# Substitutions in a nanobody against prolyl aminopeptidase

The target is a prolyl aminopeptidase from Actinomycetes, an enzyme that removes N-terminal proline from peptides.

Target sequence: MSHVHANGISLHVQEVSPAGEQTGTVVLIHGMASDSMASWFLTLAHPLAQAGLRVLLYDLRGHGRSERPATGYGLDTFVADLDALLDHWDVTGPVQLFGNSFGGTVAFAYAAYHPDRVAGLVAIESAPPTATWFARLKKRLGQARNGGFSAAGRGPLFARKLRDTSALLNDTSLAAELPASRLPAPELISGISCPVLCLYGAESAVHELAPETEALLPQTETVIFPGARHTLLIDESDQVRSHVLRWLDRIPAR

Starting nanobody (VHH) sequence: EVQLVESGGGLVQPGGSLRLSCAASGFTSNIVMMAWYRQAPGKGRELVAGITSDGDTVYADSVKGRFTISRDNAKNTLYLQMNSLRPEDTAVYYCAALRQPEGTSKLEYHWGQGTLVTVSS

Modelled complex:
Amino acid sequence: MSHVHANGISLHVQEVSPAGEQTGTVVLIHGMASDSMASWFLTLAHPLAQAGLRVLLYDLRGHGRSERPATGYGLDTFVADLDALLDHWDVTGPVQLFGNSFGGTVAFAYAAYHPDRVAGLVAIESAPPTATWFARLKKRLGQARNGGFSAAGRGPLFARKLRDTSALLNDTSLAAELPASRLPAPELISGISCPVLCLYGAESAVHELAPETEALLPQTETVIFPGARHTLLIDESDQVRSHVLRWLDRIPAR
Amino acid sequence: EVQLVESGGGLVQPGGSLRLSCAASGFTSNIVMMAWYRQAPGKGRELVAGITSDGDTVYADSVKGRFTISRDNAKNTLYLQMNSLRPEDTAVYYCAALRQPEGTSKLEYHWGQGTLVTVSS
């Protein structure tokens, strides 16, 4: 089924079967607001499946085709969604978590609370759920809420995307509730023991968080892409794929 | 069971325009996403643009403002309008469709054979 009732809501899920024998499992987690699982589908989902991974995707609550409740947008709730979906997918061993932007923060939060469940973590334009990062998220959500564009002169498909994003930011508690989340203690974040790969665009301010991430997680491999912006998953997808696949070959299996 | 046939490629001068089409046939129900990819000589295949059944679109930064993806659901046809073409847009362009069979969360990837676009003065 394409929808799963998990953690009290209907979540849109998808799966790409591995080519040949399954060598691992990866969950791909998209970013906030105007993003959905499409950013992963159109970039890395197929290459990862061809590399032997069972690829699992979902739309975050309030996004894409998942239910958009009026409330329930704390960080812990996003983590509980992922945990419930792993049970639904019958994932019993450690899993790879790949997150774009906010999706990476969900991945870090899950790994902080469930370090034995995570075999590796890739974060694109993202950071662990620290006070510094959440202050920036608060600013970004405020800007997105206030900086809407008219759909005039654009096609009806762009107008739908804009309306759905506006509904999430203005008709739910997300923009107020998420920045006010309780965050895992730094000691829990530092308890993440799996390999970590962090990818940043040089033209995005998110890489300024890399020193804090490296201090919390000394095992982290950091790559900064010259000329790349916050949209690096899409715009540099060939290079992102190459770095991720090489990293997967270097880390312990599973 | 999904067949994808691209058309509309050809030779065009810099600054020109082309419109690519991708006709989907066979079991075209439950196509959840369609996309255009391209592969230049000696390079890997890269995403150009994608569109979901709900109308979410994705564009590579190199084509934003110049290329427009669209889909005619009634005709099961994907389009790519390419304006202000540059020599670096020269590539084989591939159509892809992601299908989700009824009653499953699993996805099937289907690829076309490609259509050549050459941008040369």
């Amino acid at each position: 089924m394409s929808h799963v009732h998990a953690n009290g809501i209907s979540l849109h899920v998808q799966e790409v079967s591995p080519a040949g024998e399954q060598t691992g499992t990866v969950v791909l987690i998209h970013g906030m607001a105007s993003d959905s699982m499409a950013s992963w589908f159109l970039t890395l989902a197929h290459p990862l499946a061809q590399a032997g991974l069972r690829v699992l995707l979902y739309d975050l609550r309030g996004h894409g085709r998942s239910e958009r409740p009026a409330t329930g947008y704390g960080l812990d709730t996003f983590v509980a969604d992922l945990d419930a979906l792993l049970d639904h997918w019958d994932v019993t061993g450690p899993v790879q978590l790949f997150g774009n932007s906010f999706g990476g923060t969900v991945a870090f939060a899950y790994a902080a609370y469930h370090p034995d469940r995570v075999a590796g973590l890739v974060a694109i334009e993202s950071a662990p759920p620290t006070a510094t990062w959440f202050a920036r998220l608060k600013k970004r959500l405020g800007q997105a809420r206030n900086g809407g564009f008219s759909a005039a002169g654009r096609g009806p498909l762009f107008a739908r995307k804009l309306r759905d994003t506006s509904a999430l930011l203005n008709d739910t508690s997300l923009a107020a509730e998420l920045p006010a989340s309780r965050l895992p203690a730094p000691e829990l974040i530092s308890g993440i023991s799996c390999p970590v790969l962090c990818l940043y665009g040089a033209e995005s301010a998110v890489h300024e968080l890399a020193p804090e991430t490296e201090a919390l997680l000394p095992q982290t491999e950091t790559v900064i892409f010259p000329g790349a912006r916050h949209t690096l998953l899409i715009d540099e997808s060939d290079q992102v794929r190459s770095h991720v696949l090489r990293w997967l070959d270097r880390i312990p299996a599973r | 069971e999904v067949q994808l046939v691209e058309s509309g490629g050809g030779l065009v001068q810099p600054g020109g325009s082309l419109r690519l089409s991708c006709a989907a046939s066979g079991f075209t129900s439950n196509i959840v996403m369609m996309a255009w990819y391209r592969q230049a000589p000696g390079k890997g295949r890269e995403l150009v643009a994608g569109i979901t059944s709900d109308g979410d679109t994705v564009y590579a930064d190199s084509v934003k403002g110049r290329f427009t993806i669209s889909r005619d659901n009634a005709k099961n046809t994907l389009y790519l309008q390419m304006n202000s073409l540059r020599p670096e847009d020269t590539a084989v362009y591939y159509c892809a469709a992601l299908r989700q069979p009824e009653g499953t969360s699993k996805l099937e990837y289907h690829w076309g054979q490609g259509t050549l676009v050459t941008v040369s003065s």

The target site includes a strand from Val13 to Val16, a helical stretch bearing Ala38, Phe41, Leu42 and His46, and charged residues such as Arg65 and Asp235. Numbering runs sequentially along each chain and follows no antibody scheme. All structures and binding effects here are computed, not measured in a laboratory.

Each variant is made from the best binder so far, called the reference, and compared with it.

## Variant 1

Q: Binder Val58, in CDR2, rests against target Leu42 and Ile234. After Val58Trp, is the binder predicted to attach better than before?

A: Yes, it is predicted to attach better. Trp58 keeps both contacts and reaches target Ala38, so the large ring probably covers this nonpolar patch more fully. Elsewhere, binder Arg45, Asp56 and Ser105 gain contacts with target Arg241, Arg160 and Val13, respectively. This variant becomes the reference.

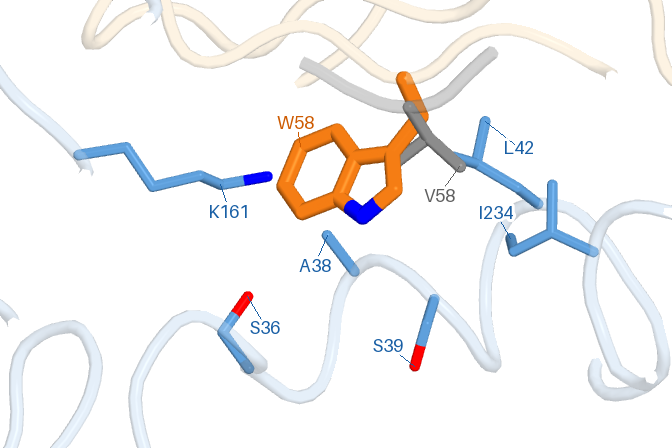
Val58Trp near target Ala38, Leu42 and Ile234, with the old side chain gray, the new one orange and target residues blue. Here and below, any dashes link polar atoms that lie close in one sampled model; a bond that most other predictions lack is treated as absent in the text.

## Variant 2

Q: In CDR2, Thr52 has no steady target contact, while Thr57 lies against target Leu157. With Thr52Val and Thr57Ile, is binding tightened or loosened?

A: Tightened, by the look of the prediction. Val52 grazes target Ala38, Ile57 has no steady partner, and binder Met33 loses contact with target Ala38. These contacts explain little, though replacing hydroxyls may suit the nonpolar surroundings. Neither substitution can be credited alone, and both are carried forward.

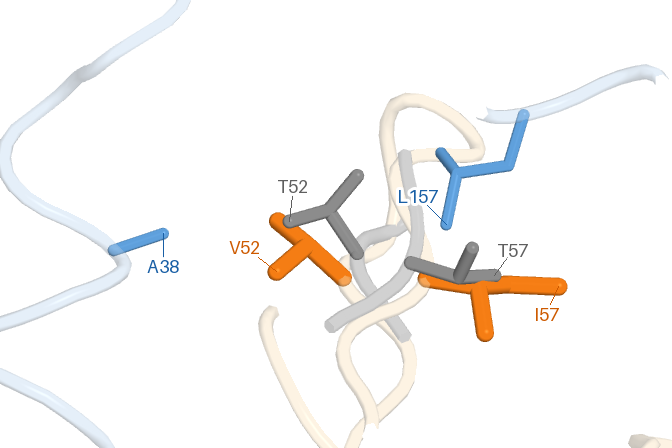
Thr52Val and Thr57Ile with target Ala38 and Leu157.

## Variant 3

Q: Gly55, in CDR2, has no steady partner. Tyr109, in CDR3, lies against target Val16 and His46 and hydrogen-bonds to the backbone of target Phe41. How would you characterise the outcome of Gly55Asn with Tyr109Arg?

A: Greatly impaired binding is predicted. The binder cannot be placed reliably, so its new contacts are unknown. A flexible, charged arginine may be a poor stand-in for the ring, but the loss of glycine could also matter. The reference stands.

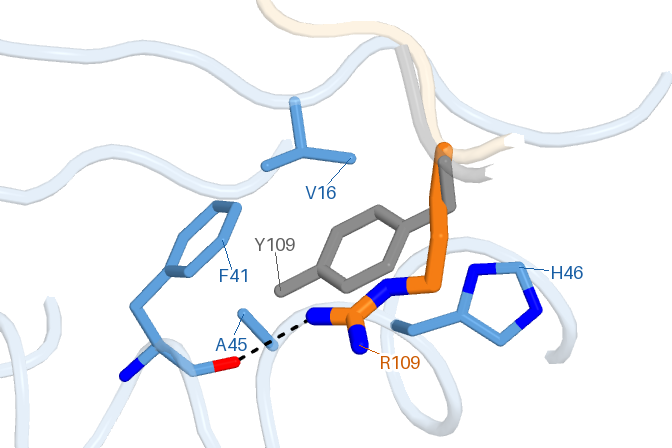
Tyr109Arg with target Val16, Phe41 and His46.

## Variant 4

Q: In the reference, Asp54 of CDR2 makes no lasting target contact. Does the binder bind better with Asp54Glu?

A: Yes, better, as modelled. The backbone of Glu54 hydrogen-bonds to target Arg160, and binder Val32 now meets target Phe41. Since the charge is unchanged and the bond uses the backbone, the longer side chain may act by adjusting the loop. Glu54 joins the reference.

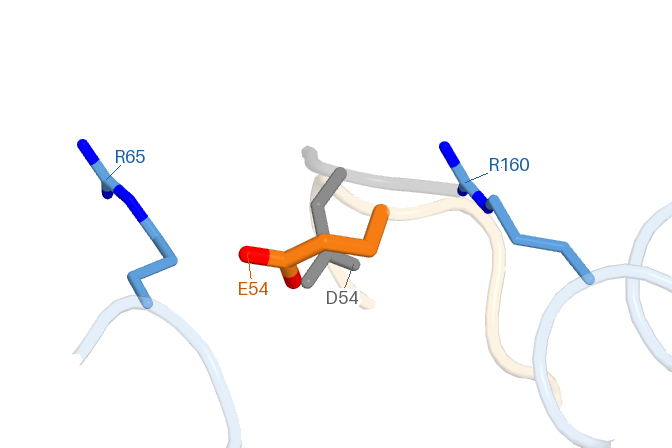
Asp54Glu with target Arg65 and Arg160.

## Variant 5

Q: Binder Tyr109 still touches target Val16 and His46 and bonds to the target's Phe41 backbone. After Tyr109Trp, does the binder attach better than before?

A: No, it is predicted to attach far less well, and no dependable arrangement emerges. Aromatic character alone seems insufficient: tryptophan is bulkier and probably cannot put its hydrogen-bond donor where the hydroxyl sits. Tyr109 stays.

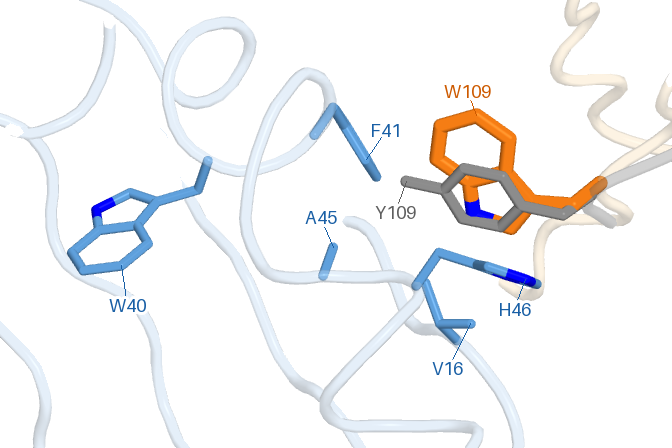
Tyr109Trp with target Val16, Trp40, Phe41 and His46.

## Variant 6

Q: Leu107, in CDR3, contacts target Gln14, Val16 and Phe41 and pairs backbone to backbone with target Glu15. Binder Tyr109 engages target Val16, Phe41 and His46. Do Leu107Asn and Tyr109Leu tighten or loosen binding?

A: They loosen it greatly, according to the prediction, which leaves the binder's position uncertain. Losing a nonpolar side chain and a ring around target Val16 could be responsible, but their shares cannot be separated here. Neither substitution is kept.

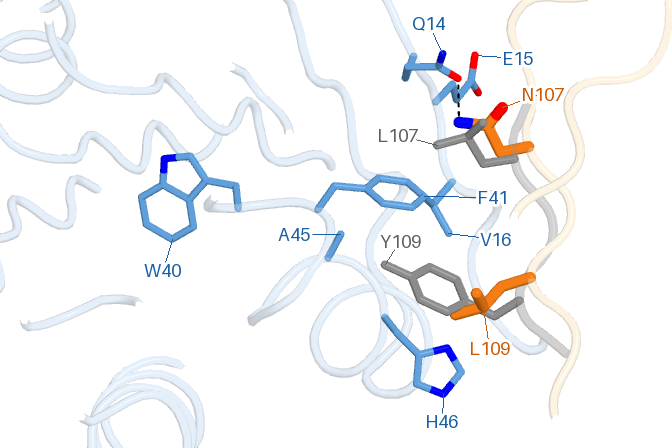
Leu107Asn and Tyr109Leu with target Gln14, Glu15, Val16, Phe41 and His46.

## Variant 7

Q: Tyr109Leu alone replaces the ring that meets target Val16, Phe41 and His46. How would you characterise the outcome?

A: Predicted binding is greatly impaired, again without a trustworthy placement. This substitution is therefore damaging even with binder Leu107 intact. Leucine is hydrophobic but presumably misses the reach and hydrogen bond of tyrosine. The reference is unchanged.

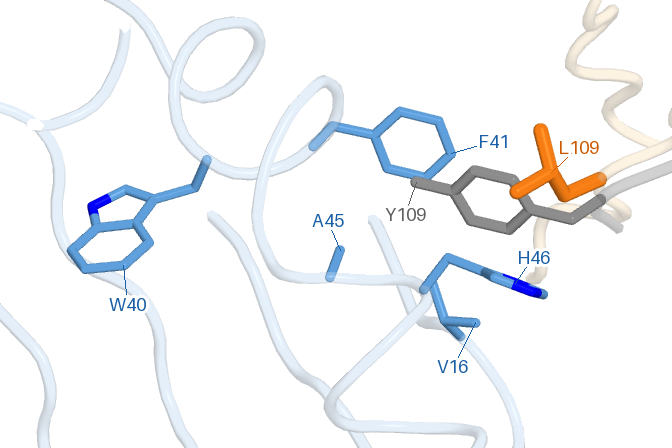
Tyr109Leu with target Val16, Phe41 and His46.

## Variant 8

Q: Tyr59, in CDR2, only brushes target Ile234 and Asp235. Does the binder bind better with Tyr59Lys?

A: No, predicted binding is about the same. Lys59 brushes the same residues without forming a salt bridge to the aspartate, while packing elsewhere shows both gains and losses. This position seems too peripheral for the new charge to count. Tyr59 is retained.

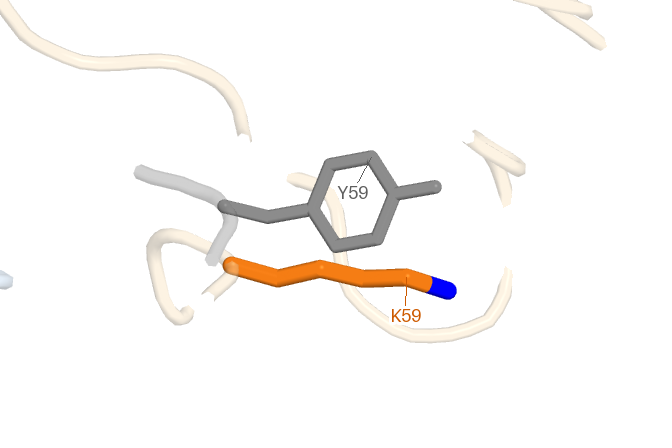
Tyr59Lys, with no target residue close enough to be drawn.

## Variant 9

Q: Binder Gly55 now grazes target Leu157 and Arg160, while Tyr109 holds target Val16, Phe41 and His46. After Gly55Val and Tyr109Asn, does the binder attach better?

A: No, it is expected to attach less well. The binder shifts on the target, where Val55 grazes only Leu157 and Asn109 keeps only His46. Binder Val32 and Met33 lose target Phe41, although binder Val52 gains it. Asparagine is probably too short to replace tyrosine, but Val55 may also affect the result. Both are dropped.

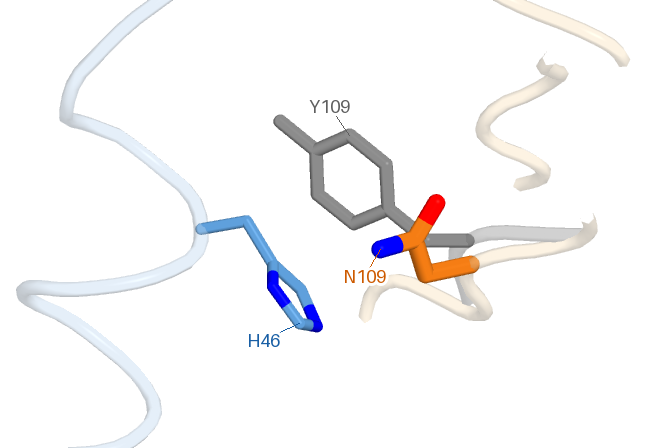
Tyr109Asn near target His46, with the old binder laid onto the new pose.

## Variant 10

Q: Ser105, in CDR3, touches target Ser2 and Val13 and shares a backbone hydrogen bond with target Glu15. Binder Tyr109 contacts target Val16, Phe41 and His46. With Ser105Ile and Tyr109Trp, is binding tightened or loosened?

A: Greatly loosened, as computed, with no reliable complex to inspect. Tyr109Trp alone causes a large predicted loss in variant 5, so it could account for this one, and the effect of Ile105 remains unknown. The reference stands.

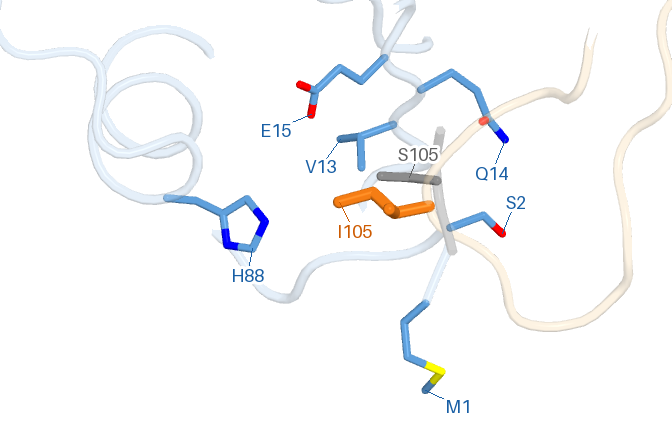
Ser105Ile with target Ser2, Val13 and Glu15.

## Variant 11

Q: Ser105His replaces the serine that touches target Ser2 and Val13 and bonds to the target's Glu15 backbone. How would you characterise the outcome?

A: Predicted binding is essentially unchanged. His105 only skims target Met1, Gln14 and Glu15, without the backbone bond. Gains elsewhere may compensate: binder Glu54 forms a salt bridge with target Arg65, and binder Trp58 gains packing against target Ala38 and Ser39. Ser105 stays.

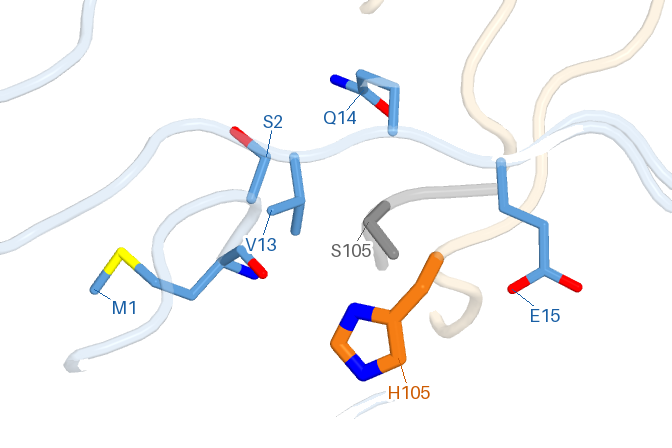
Ser105His with target Met1, Gln14 and Glu15.

## Variant 12

Q: Binder Tyr109 sits against target Val16 and His46 and bonds to the target's Phe41 backbone. Does the binder bind better with Tyr109Phe, which removes only the hydroxyl?

A: No, far worse in the prediction. Phe109 still meets target Val16 and His46, but the hydrogen bond disappears. Binder Glu54 and Ser105 also lose target Arg160 and Ser2, respectively. The hydroxyl's bond thus appears crucial, which fits the predicted losses with every other replacement at this position. Tyr109 is retained.

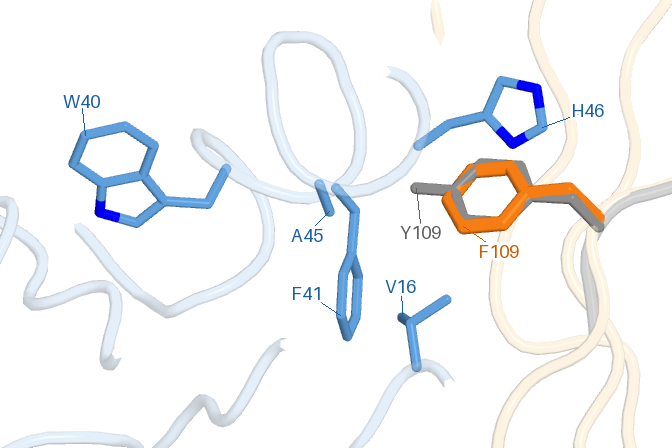
Tyr109Phe with target Val16, Phe41 and His46.

## Variant 13

Q: Neither Thr28 in CDR1 nor Ser53 in CDR2 contacts the target steadily. After Thr28Ile and Ser53Asp, does the binder attach better?

A: Yes, it is predicted to attach better. Asp53 forms a salt bridge with target Arg65, while Ile28 finds no steady partner. Binder Tyr37, Leu47 and Val52 gain packing against target Leu42, Ile234 and Phe41, respectively, while binder Val32, Glu54 and Ser105 each lose a contact. The charge pair is a plausible cause, though neither substitution is tested alone. Both enter the reference.

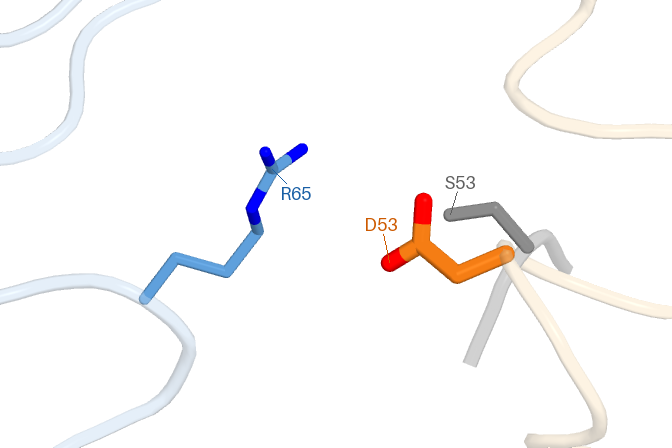
Ser53Asp with target Arg65.

## Variant 14

Q: Binder Val52 now nestles against target Ala38, Phe41 and Leu42, while Ile57 grazes target Leu157. With Val52Thr and Ile57Thr, is binding tightened or loosened?

A: Greatly loosened, by the look of the model. Neither threonine holds a steady contact, and binder Trp58 loses target Ser39, although binder Met33 and Glu54 gain target Ala38 and Arg65, respectively. A hydroxyl at position 52 probably suits the nonpolar patch poorly, consistent with variant 2, but position 57 may contribute. Val52 and Ile57 stay.

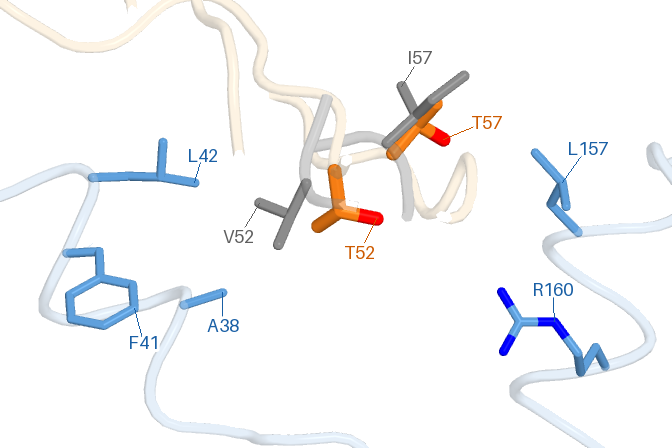
Val52Thr and Ile57Thr with target Ala38, Phe41, Leu42 and Leu157.

## What this target wants from a binder

The best design is variant 13, predicted to bind far better than the start, with a confidently modelled interface. It carries Thr28Ile, Thr52Val, Ser53Asp, Asp54Glu, Thr57Ile and Val58Trp.

Final sequence: EVQLVESGGGLVQPGGSLRLSCAASGFISNIVMMAWYRQAPGKGRELVAGIVDEGDIWYADSVKGRFTISRDNAKNTLYLQMNSLRPEDTAVYYCAALRQPEGTSKLEYHWGQGTLVTVSS

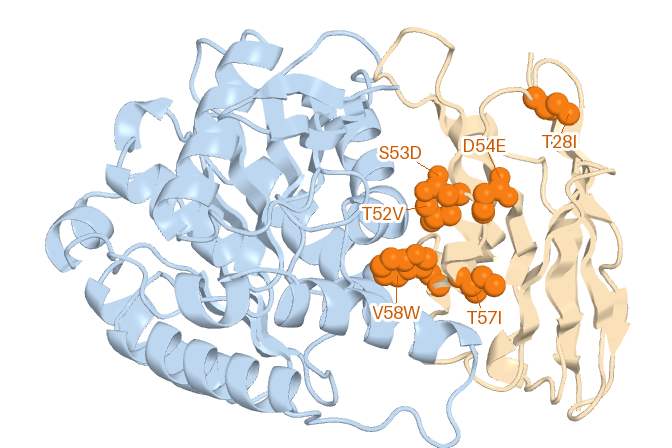
The final complex, with the target pale blue, the binder pale orange and side chains that differ from the start as orange spheres.

Above all, the predictions favor tyrosine at binder position 109, with its ring against target Val16 and His46 and its hydroxyl bonded to the target's Phe41 backbone. Nearby, binder Ser105 and Leu107 pair with the backbone of target Glu15, although position 105 tolerates histidine.

They also favor nonpolar cover for target Ala38, Phe41, Leu42 and Ile234, supplied by a large aromatic at binder position 58 and by Val52, which is tested only alongside Ile57. Acidic binder residues Asp53 and Asp61 complement target Arg65 and Arg229, though their separate contributions are untested.

The predictions argue against replacing binder Tyr109, even with another aromatic, and against returning positions 52 and 57 together to threonine.